# Helices on a Strand-and-Loop Surface: A Minibinder for a HypC-Family Chaperone

## The two chains and the site

The target is a hydrogenase formation chaperone of the HypC/HybG/HupF family, from a Hadesarchaea archaeon. Proteins of this family help assemble the metal centre of [NiFe] hydrogenases. The binder is a 64-residue minibinder.

Target sequence: MCWGVPAKIVKVEGLYAHVDFGGVKKQVLVGVEDIREGEIAVVHAGLIIGKIDEKSLAENLEFYREVIAANFMAEGLSSEEARKRAEEEIKKILQK

Starting binder sequence: SSEEIVAEFIREVKKKGPQTEEELTEAVMETIEELPIDPNDKELRRAFISAIKRIFFLLELANQ

A model of the two together, with the target as the first chain:
Amino acid sequence: MCWGVPAKIVKVEGLYAHVDFGGVKKQVLVGVEDIREGEIAVVHAGLIIGKIDEKSLAENLEFYREVIAANFMAEGLSSEEARKRAEEEIKKILQK
Amino acid sequence: SSEEIVAEFIREVKKKGPQTEEELTEAVMETIEELPIDPNDKELRRAFISAIKRIFFLLELANQ
């Protein structure tokens, strides 16, 4: 199973989409056919490889928290800061 | 035809020579803007999504 970082889809433009990733909008490639604004994309290496609903995110919080934190650590954040940012990001995605 | 456009897309992405998944993403985005893609052509869009996934798979395989 490919691992990816969850991000809310802000806009879909043909073969790419814009996602809200920790408060930063990024352009990513579309790797699945049926995506829409407001859905939660799973992004790996700039490619949407899947989508999840809020129920799946909520049921797998520990897993997605770890994935988001790992992504922040790859960006240069300490383990403590990355975990804090991951919690904030999950709350933001779930609150709408 | 859609087959010819997809084949040209693959050739152009390979010509850019991406070595990482991040470089591949950039090369794909650049190539998409170089080609006459009709955003309303669902069959062409589907073909491109499939091709992008294949190119990512091949890069992952090469980096084993």

No laboratory measurement lies behind what follows: the structures were modelled, and each verdict on binding was read from a computer's prediction of the interface.

The site on the target combines strands and loops. Its strands contribute Val12, Tyr16, Gln27, Leu29, His44 and Leu47; its loops contribute Gly14, Leu15, Val30, Gly31, Val32, Glu33, Ala45 and Gly46. Much of this surface is greasy, but it also offers exposed backbone in the loops, an acid at Glu33 and a polar edge at His44.

The starting binder met it with two helices. From helix 2, Val28 and Met29 lay against the target's Leu29, while Glu21 and Thr25 reached His44 and Ala45. From helix 3, Arg45 and Arg46 addressed Gly14 and Glu33, Ile49 covered the loop from Val30 to Glu33, and Ile52 and Phe56 lay against Leu29. Each step below made one swap in the working design, meaning the best version so far. The whole complex was modelled afresh each time, so the neighbours of an unchanged residue can shift a little between steps.

## The Gly31 loop and the central strands

The first step was K53R, in helix 3 of the binder. The swap was expected to raise affinity for the target. Lys53 had only rested against the target's Gly31. Arg53 was modelled with side-chain hydrogen bonds to the backbone of the target's Gly31 and Ile49, and it also touched Ile49. Both side chains are positively charged, so the likelier reason is arginine's greater capacity for hydrogen bonding. K53R was carried into the working design.

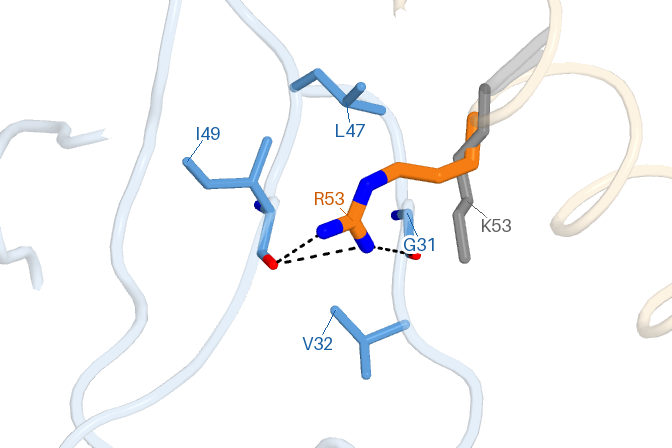
K53R in the binder, with the old side chain in gray, the new one in orange and the target's Gly31, Val32, Leu47 and Ile49 in blue. The close-ups each come from a single predicted structure, whose polar contacts are dashed; only those that persist from model to model count as bonds in the text.

The second step was M29F, in helix 2. The variant's affinity probably sank below that of the working design. Met29 had lain against the target's Tyr16, Val28 and Leu29, with its own backbone hydrogen-bonded to Tyr16. Phe29 kept all of this and added a contact with Gln27. The contacts therefore give no reason for the predicted loss. Met29 stayed.

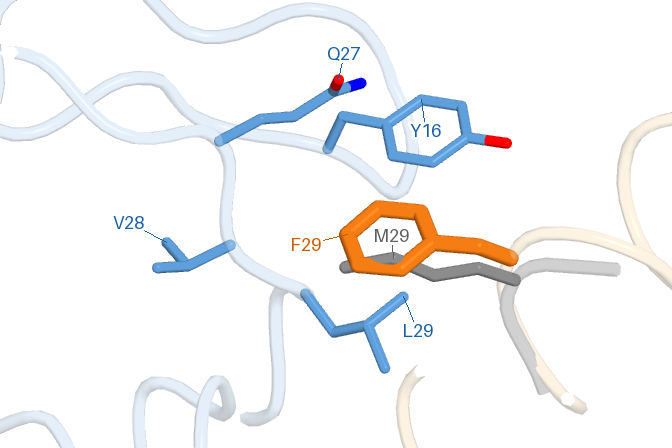
M29F in the binder, with the target's Tyr16, Gln27, Val28 and Leu29.

The third step was I52M, in the middle of helix 3. The model suggested that this swap hindered recognition of the target, and by a large margin. Ile52 had been placed against the target's Leu47; with Met52, the binder could no longer be placed on the site with any confidence. Both side chains are hydrophobic, so a change in polarity is not an obvious cause. Methionine is longer and more flexible, which may have suited the space less well. Ile52 stayed.

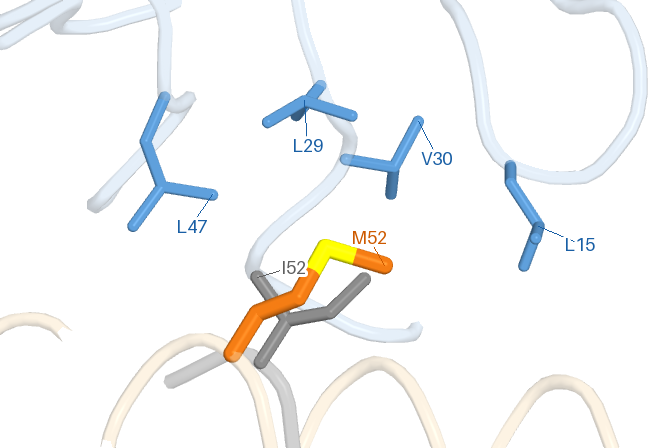
I52M in the binder, with the target's Leu15, Leu29, Val30 and Leu47.

## The strand edge from His44 to Leu47, and Tyr16 opposite

The fourth step was F56H, further along helix 3. Grafted onto the working design, the swap was predicted to improve its grip on the target. Phe56 had packed against the target's Leu47. His56 kept that contact, and its side chain gained a hydrogen bond to the backbone of Ala45, something phenylalanine's side chain cannot offer.

The surroundings moved too. In the binder, Phe9 gained a contact with the target's Leu15, Leu24 with Leu29, and Thr25 with Gln27. In exchange, Glu21 lost its hydrogen bond to His44, and Thr25 lost both its bond to the Ala45 backbone and its contact with Gly46. The new histidine bond is thus a plausible contributor, not a proven sole cause. F56H joined the working design.

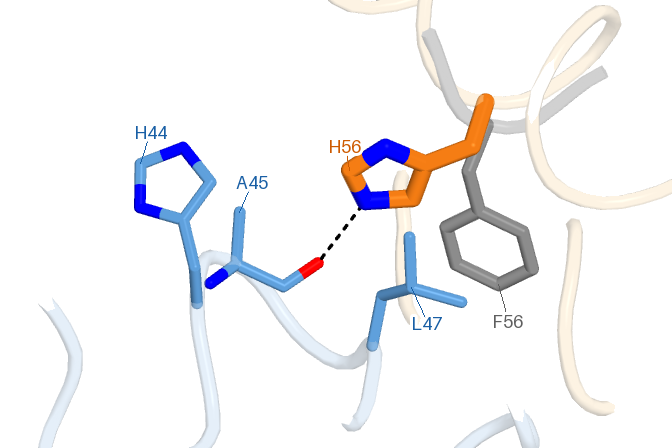
F56H, with the old binder laid onto the new pose and the target's His44, Ala45 and Leu47 drawn.

The fifth step was M29K, back in helix 2. Scored against the target, the variant showed no predicted change in affinity. Met29 had touched the target's Tyr16 and Gln27. Lys29 held both contacts and added a hydrogen bond to Gln27. A polar partner suits glutamine, but giving up methionine's greasy surface may have cancelled the benefit. With nothing gained, Met29 was retained.

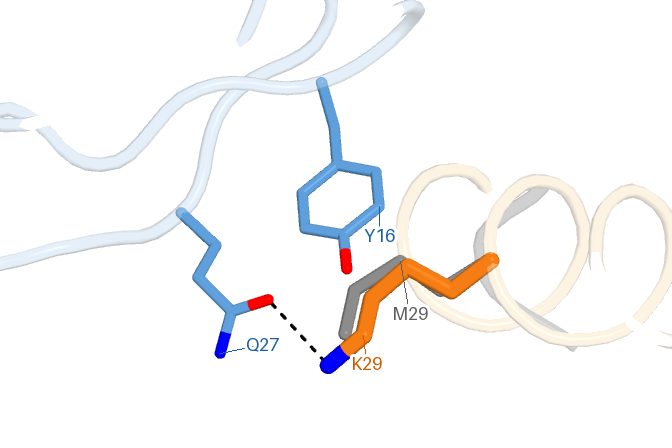
M29K in the binder, with the target's Tyr16 and Gln27.

The sixth step was E60H, towards the end of helix 3. For this binder, the swap was predicted to hinder binding. Glu60 had packed against the target's His44 and formed a hydrogen bond with it. His60 made only marginal contact with His44 and Ala45. An acid is a natural partner for a histidine, which can carry positive charge; a second histidine lacks that complementarity, and this may account for the loss. Glu60 stayed.

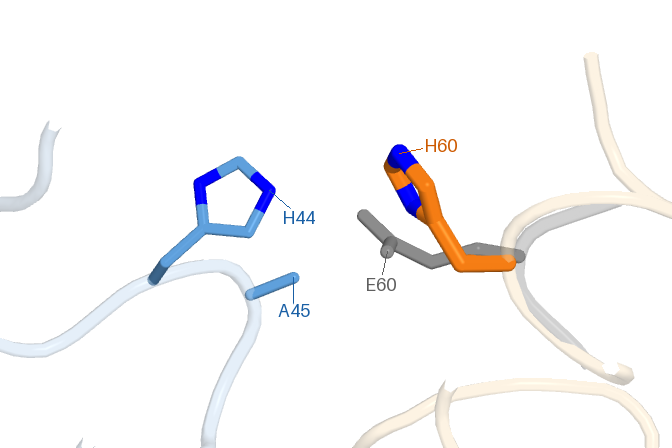
E60H in the binder, with the target's His44 and Ala45.

The seventh step was I32V, in helix 2. It was expected to leave affinity for the target intact. Ile32 had touched the target's Leu15 and Tyr16, whereas Val32 of the binder reached only Leu15. Valine is slightly smaller but just as hydrophobic, so keeping the Leu15 contact may have been enough. The working design kept Ile32.

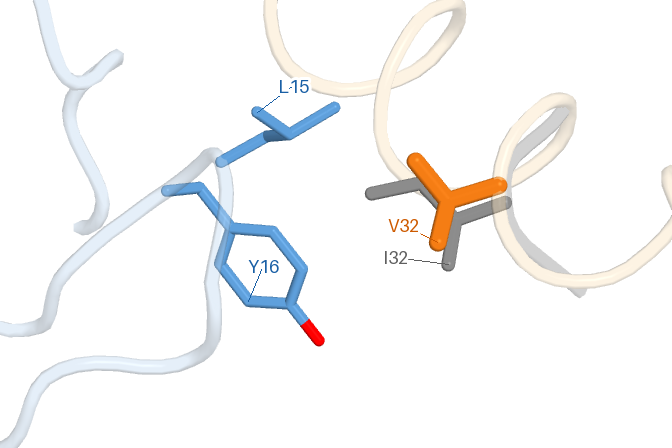
I32V in the binder, with the target's Leu15 and Tyr16.

## The Gly14 corner and its neighbours

The eighth step was R45L, near the start of helix 3. The variant's affinity probably sank far below that of the working design. The side chain of Arg45 had formed hydrogen bonds to the backbone of the target's Gly14 and Glu33, bridging two loops. With Leu45, no trustworthy placement of the binder emerged. Leucine's side chain cannot form hydrogen bonds, so the loss of both links is the likely reason. Arg45 stayed.

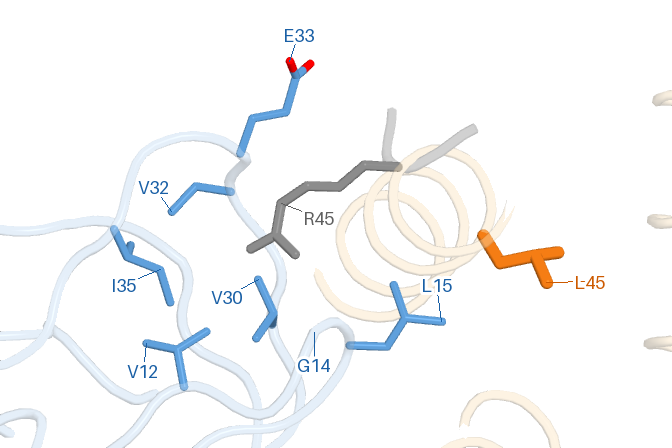
R45L, with the variant laid onto the earlier design's pose and the target's Val12, Gly14, Leu15, Val30, Val32, Glu33 and Ile35 drawn.

The ninth step was R45V, at the same position. The model suggested that it, too, strongly hindered recognition of the target. The same two backbone hydrogen bonds, to Gly14 and Glu33, were at stake, and again the binder's placement became unreliable. Valine is shorter than leucine and equally unable to hydrogen-bond through its side chain, so the same inference applies. Arg45 remained in the working design.

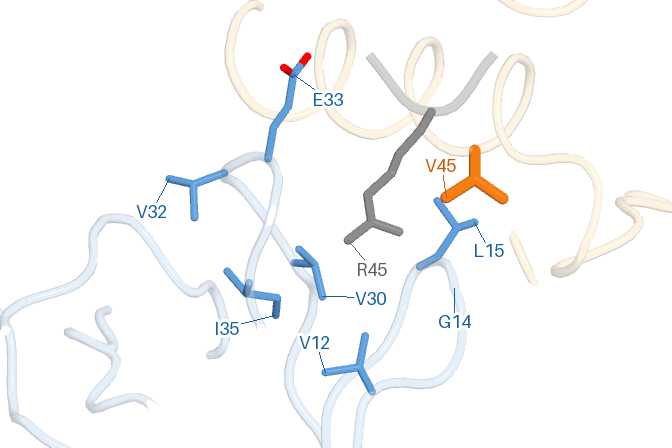
R45V in the binder, with the target's Val12, Gly14, Leu15, Val30, Val32, Glu33 and Ile35.

The tenth step was H56G, in helix 3. Grafting it onto the working design was predicted to loosen the grip on the target severely. His56 had bonded to the backbone of the target's Ala45 and packed against Leu47. Glycine has no side chain with which to do either, and the model found no dependable pose for the variant. His56 stayed.

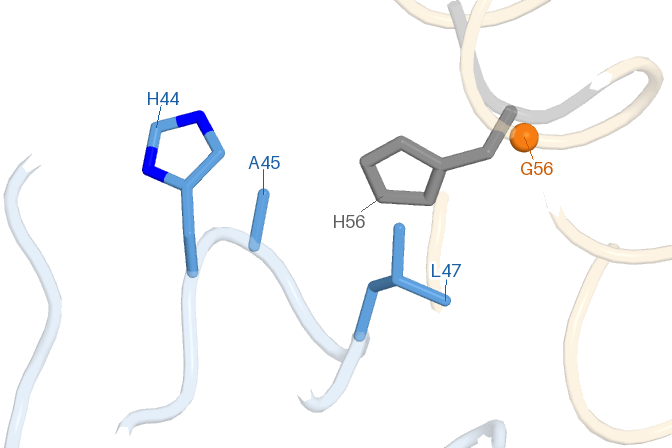
H56G, with the variant laid onto the earlier design's pose and the target's His44, Ala45 and Leu47 drawn.

The eleventh step was F48L, in helix 3 facing the target's Leu15. Scored against the target, the variant showed a predicted gain in affinity. Phe48 had packed against Leu15, and Leu48 did the same. Both side chains are hydrophobic and the listed contact did not change, so the contacts leave the improvement unexplained. F48L was taken into the working design.

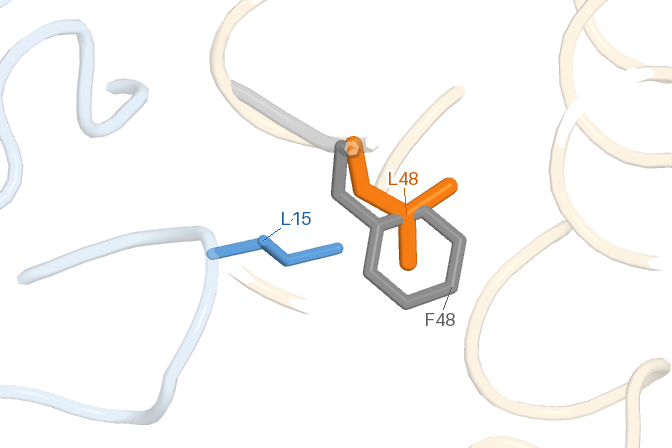
F48L in the binder, with the target's Leu15.

The twelfth step was R45L once more, now alongside Leu48. For this binder, the swap was again predicted to hinder binding greatly. Arg45 had kept its hydrogen bonds to the backbone of the target's Gly14 and Glu33, and Leu45 once more left the model without a reliable pose. The smaller neighbour at position 48 did not make leucine acceptable here, which fits the idea that the hydrogen bonds matter. Arg45 stayed.

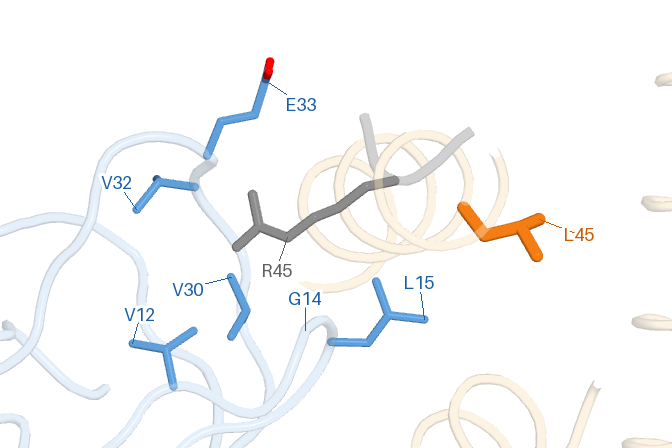
R45L beside Leu48, with the variant laid onto the earlier design's pose and the target's Val12, Gly14, Leu15, Val30, Val32 and Glu33 drawn.

The thirteenth step was H56F, which restored the starting residue at position 56. It was expected to lower affinity for the target. Phe56 kept the contact with the target's Leu47 but lost histidine's hydrogen bond to the Ala45 backbone.

Elsewhere in the binder, Glu21 regained its bond to His44, and Thr25 regained its bond to the Ala45 backbone and its contact with Gly46. Meanwhile Leu24 lost Leu29, Met29 lost Gln27, and Ile52 lost Leu15. The regained bonds did not make up the difference, so histidine's polar contact, perhaps with the packing that accompanied it, appears to be worth more. His56 stayed.

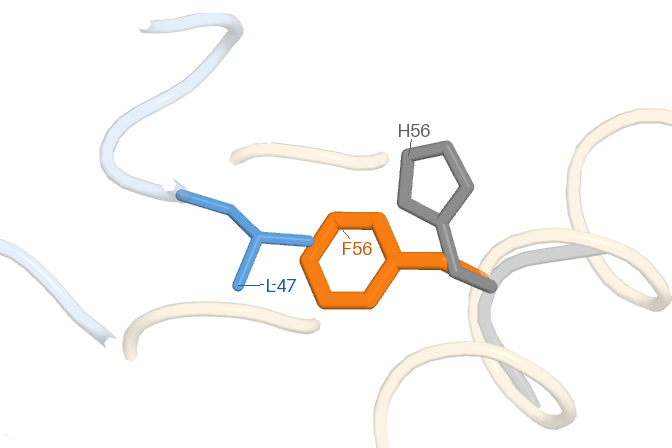
H56F, with the old binder laid onto the new pose and the target's Leu47 drawn.

## The Gly31 and Glu33 loop

The fourteenth step was R53A, in helix 3. The variant's affinity probably sank below that of the working design. Arg53 had packed against the target's Gly31 and hydrogen-bonded to its backbone. Ala53 gave up both and came only loosely near Leu47. Alanine's side chain is short and nonpolar, so it could not replace the bond. Arg53 stayed.

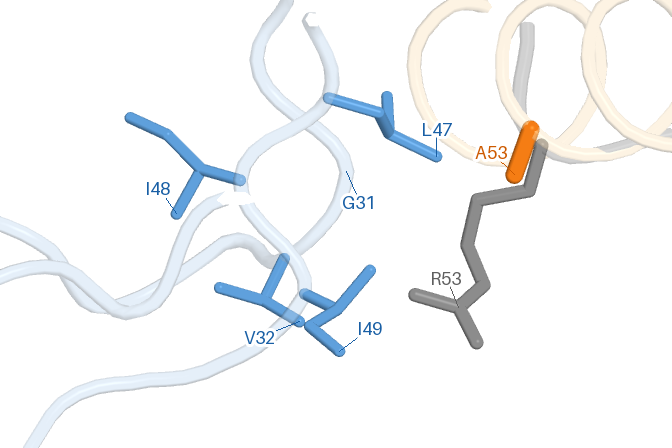
R53A in the binder, with the target's Gly31, Val32, Leu47, Ile48 and Ile49.

The fifteenth step was R46A, near the start of helix 3. The model suggested that it did not affect recognition of the target. Arg46 had packed against the target's Glu33 and formed a salt bridge with it. Ala46 kept some packing but lost the charge pairing. That salt bridge, however sensible on paper, seems to have added little to the prediction. The working design kept Arg46.

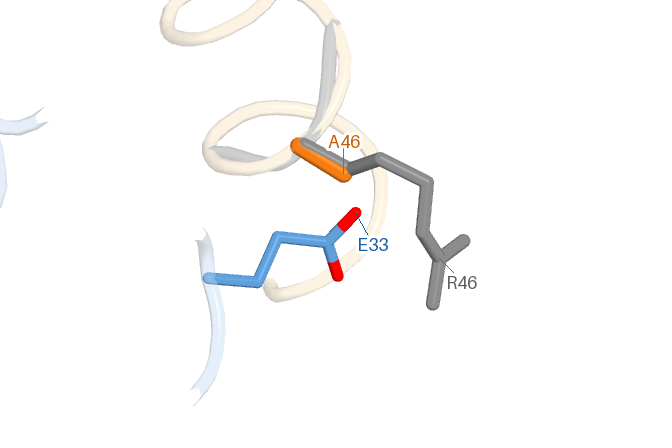
R46A in the binder, with the target's Glu33.

## Helix 2 over Gln27 and Leu29, and the core beside it

The sixteenth step was T25E, in helix 2. Grafted onto the working design, it was predicted to loosen the grip on the target by a large margin. Thr25 had touched the target's Gln27 and Leu29, and Glu25 touched the same two. Away from the swap, the binder's His56 gained a contact with Ala45 and its Ile32 lost one with Tyr16. The contacts alone do not explain so large a drop; a negative charge set against the greasy Leu29 is a possible cause. Thr25 stayed.

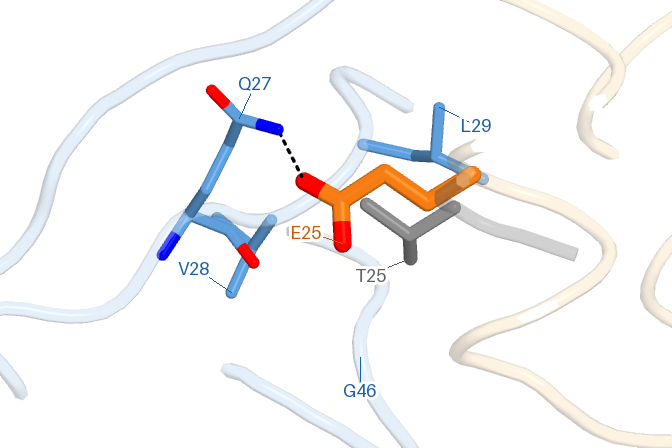
T25E in the binder, with the target's Gln27, Val28, Leu29 and Gly46.

The seventeenth step was R46F, in helix 3. Scored against the target, the variant showed no predicted change in affinity. Arg46 had both packed against the target's Glu33 and paired with its charge, while Phe46 only packed. A bulky aromatic ring was thus tolerated as readily as alanine, again suggesting that the salt bridge is dispensable here. Arg46 was retained.

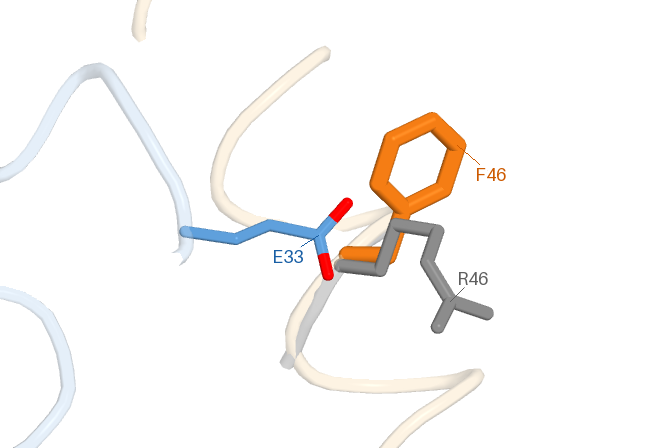
R46F in the binder, with the target's Glu33.

The eighteenth step was T25L, in helix 2. For this binder, the swap was predicted to be binding-neutral. Thr25 had touched the target's Gln27 and Leu29; Leu25 kept both and added Tyr16, while the binder's Met29 lost its contact with Gln27. Leucine suits a greasy neighbour such as Leu29, but the exchange of contacts brought no net benefit. Thr25 stayed.

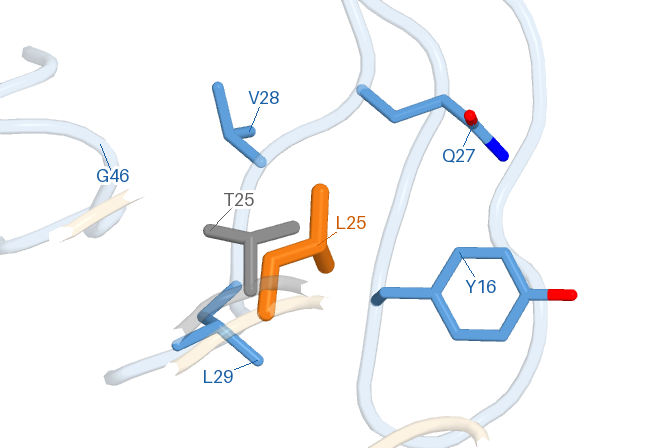
T25L in the binder, with the target's Tyr16, Gln27, Val28, Leu29 and Gly46.

The nineteenth step was I52F, in helix 3. It was expected to lower affinity for the target greatly. Ile52 had packed against the target's Leu15 and Leu29, and Phe52 kept only Leu15.

Around it, the binder's Thr25 gained a hydrogen bond to the Ala45 backbone and a contact with Gly46, and Met29 gained Val28. Leu24 lost Leu29, and His56 lost its bond to the Ala45 backbone. Phenylalanine is hydrophobic but much bulkier than isoleucine, and that size may have disturbed the fit. Ile52 stayed.

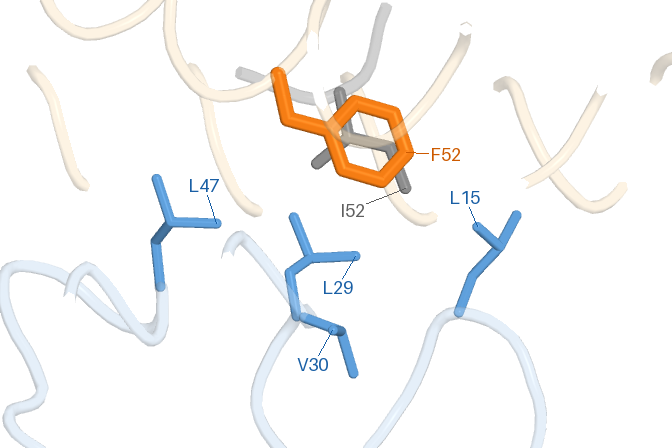
I52F in the binder, with the target's Leu15, Leu29, Val30 and Leu47.

## The finished interface

The best design overall was the starting binder with K53R, F56H and F48L, and it was predicted to bind far better than the start.

Final binder sequence: SSEEIVAEFIREVKKKGPQTEEELTEAVMETIEELPIDPNDKELRRALISAIRRIHFLLELANQ

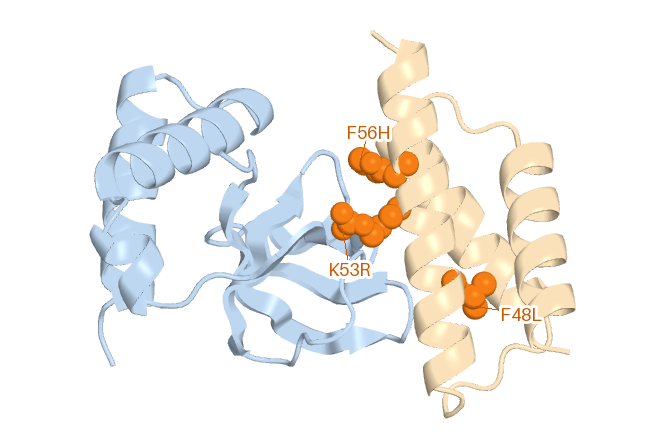
The whole final complex, with the target in pale blue, the binder in pale orange and the side chains that differ from the start shown as orange spheres.

## What this target wants from a binder

The predictions favor a helix that offers hydrogen bonds to the target's loop backbone at several points. Arginine at position 45 is the clearest case: it reaches the backbone of Gly14 and Glu33, and neither leucine nor valine could stand in for it. Arginine at 53 plays a similar part at Gly31, where lysine and alanine both fared worse. Histidine at 56 joins a bond to the Ala45 backbone with packing on Leu47. Phenylalanine was weaker there and glycine much weaker, although neighbouring contacts shifted in the comparison with phenylalanine.

Between these polar points, the predictions favor hydrophobic side chains of the right size. Position 52 wants isoleucine over Leu15 and Leu29; methionine and phenylalanine were both heavily penalized. Position 48 favors leucine over phenylalanine against Leu15, for reasons the contacts do not show. Position 32 accepts isoleucine or valine. Position 29 accepts methionine or lysine, but phenylalanine looked worse.

Charge needs care. Glutamate suits position 60, beside His44, where histidine was poorer. At position 25, near Leu29, glutamate looked strongly unfavorable, while threonine and leucine did equally well. Position 46 is permissive: arginine, alanine and phenylalanine were predicted to be equivalent, so a salt bridge to Glu33 is no priority. Ile49, Val28 and Leu24 also line the modelled interface, but they were never varied, so their importance remains open.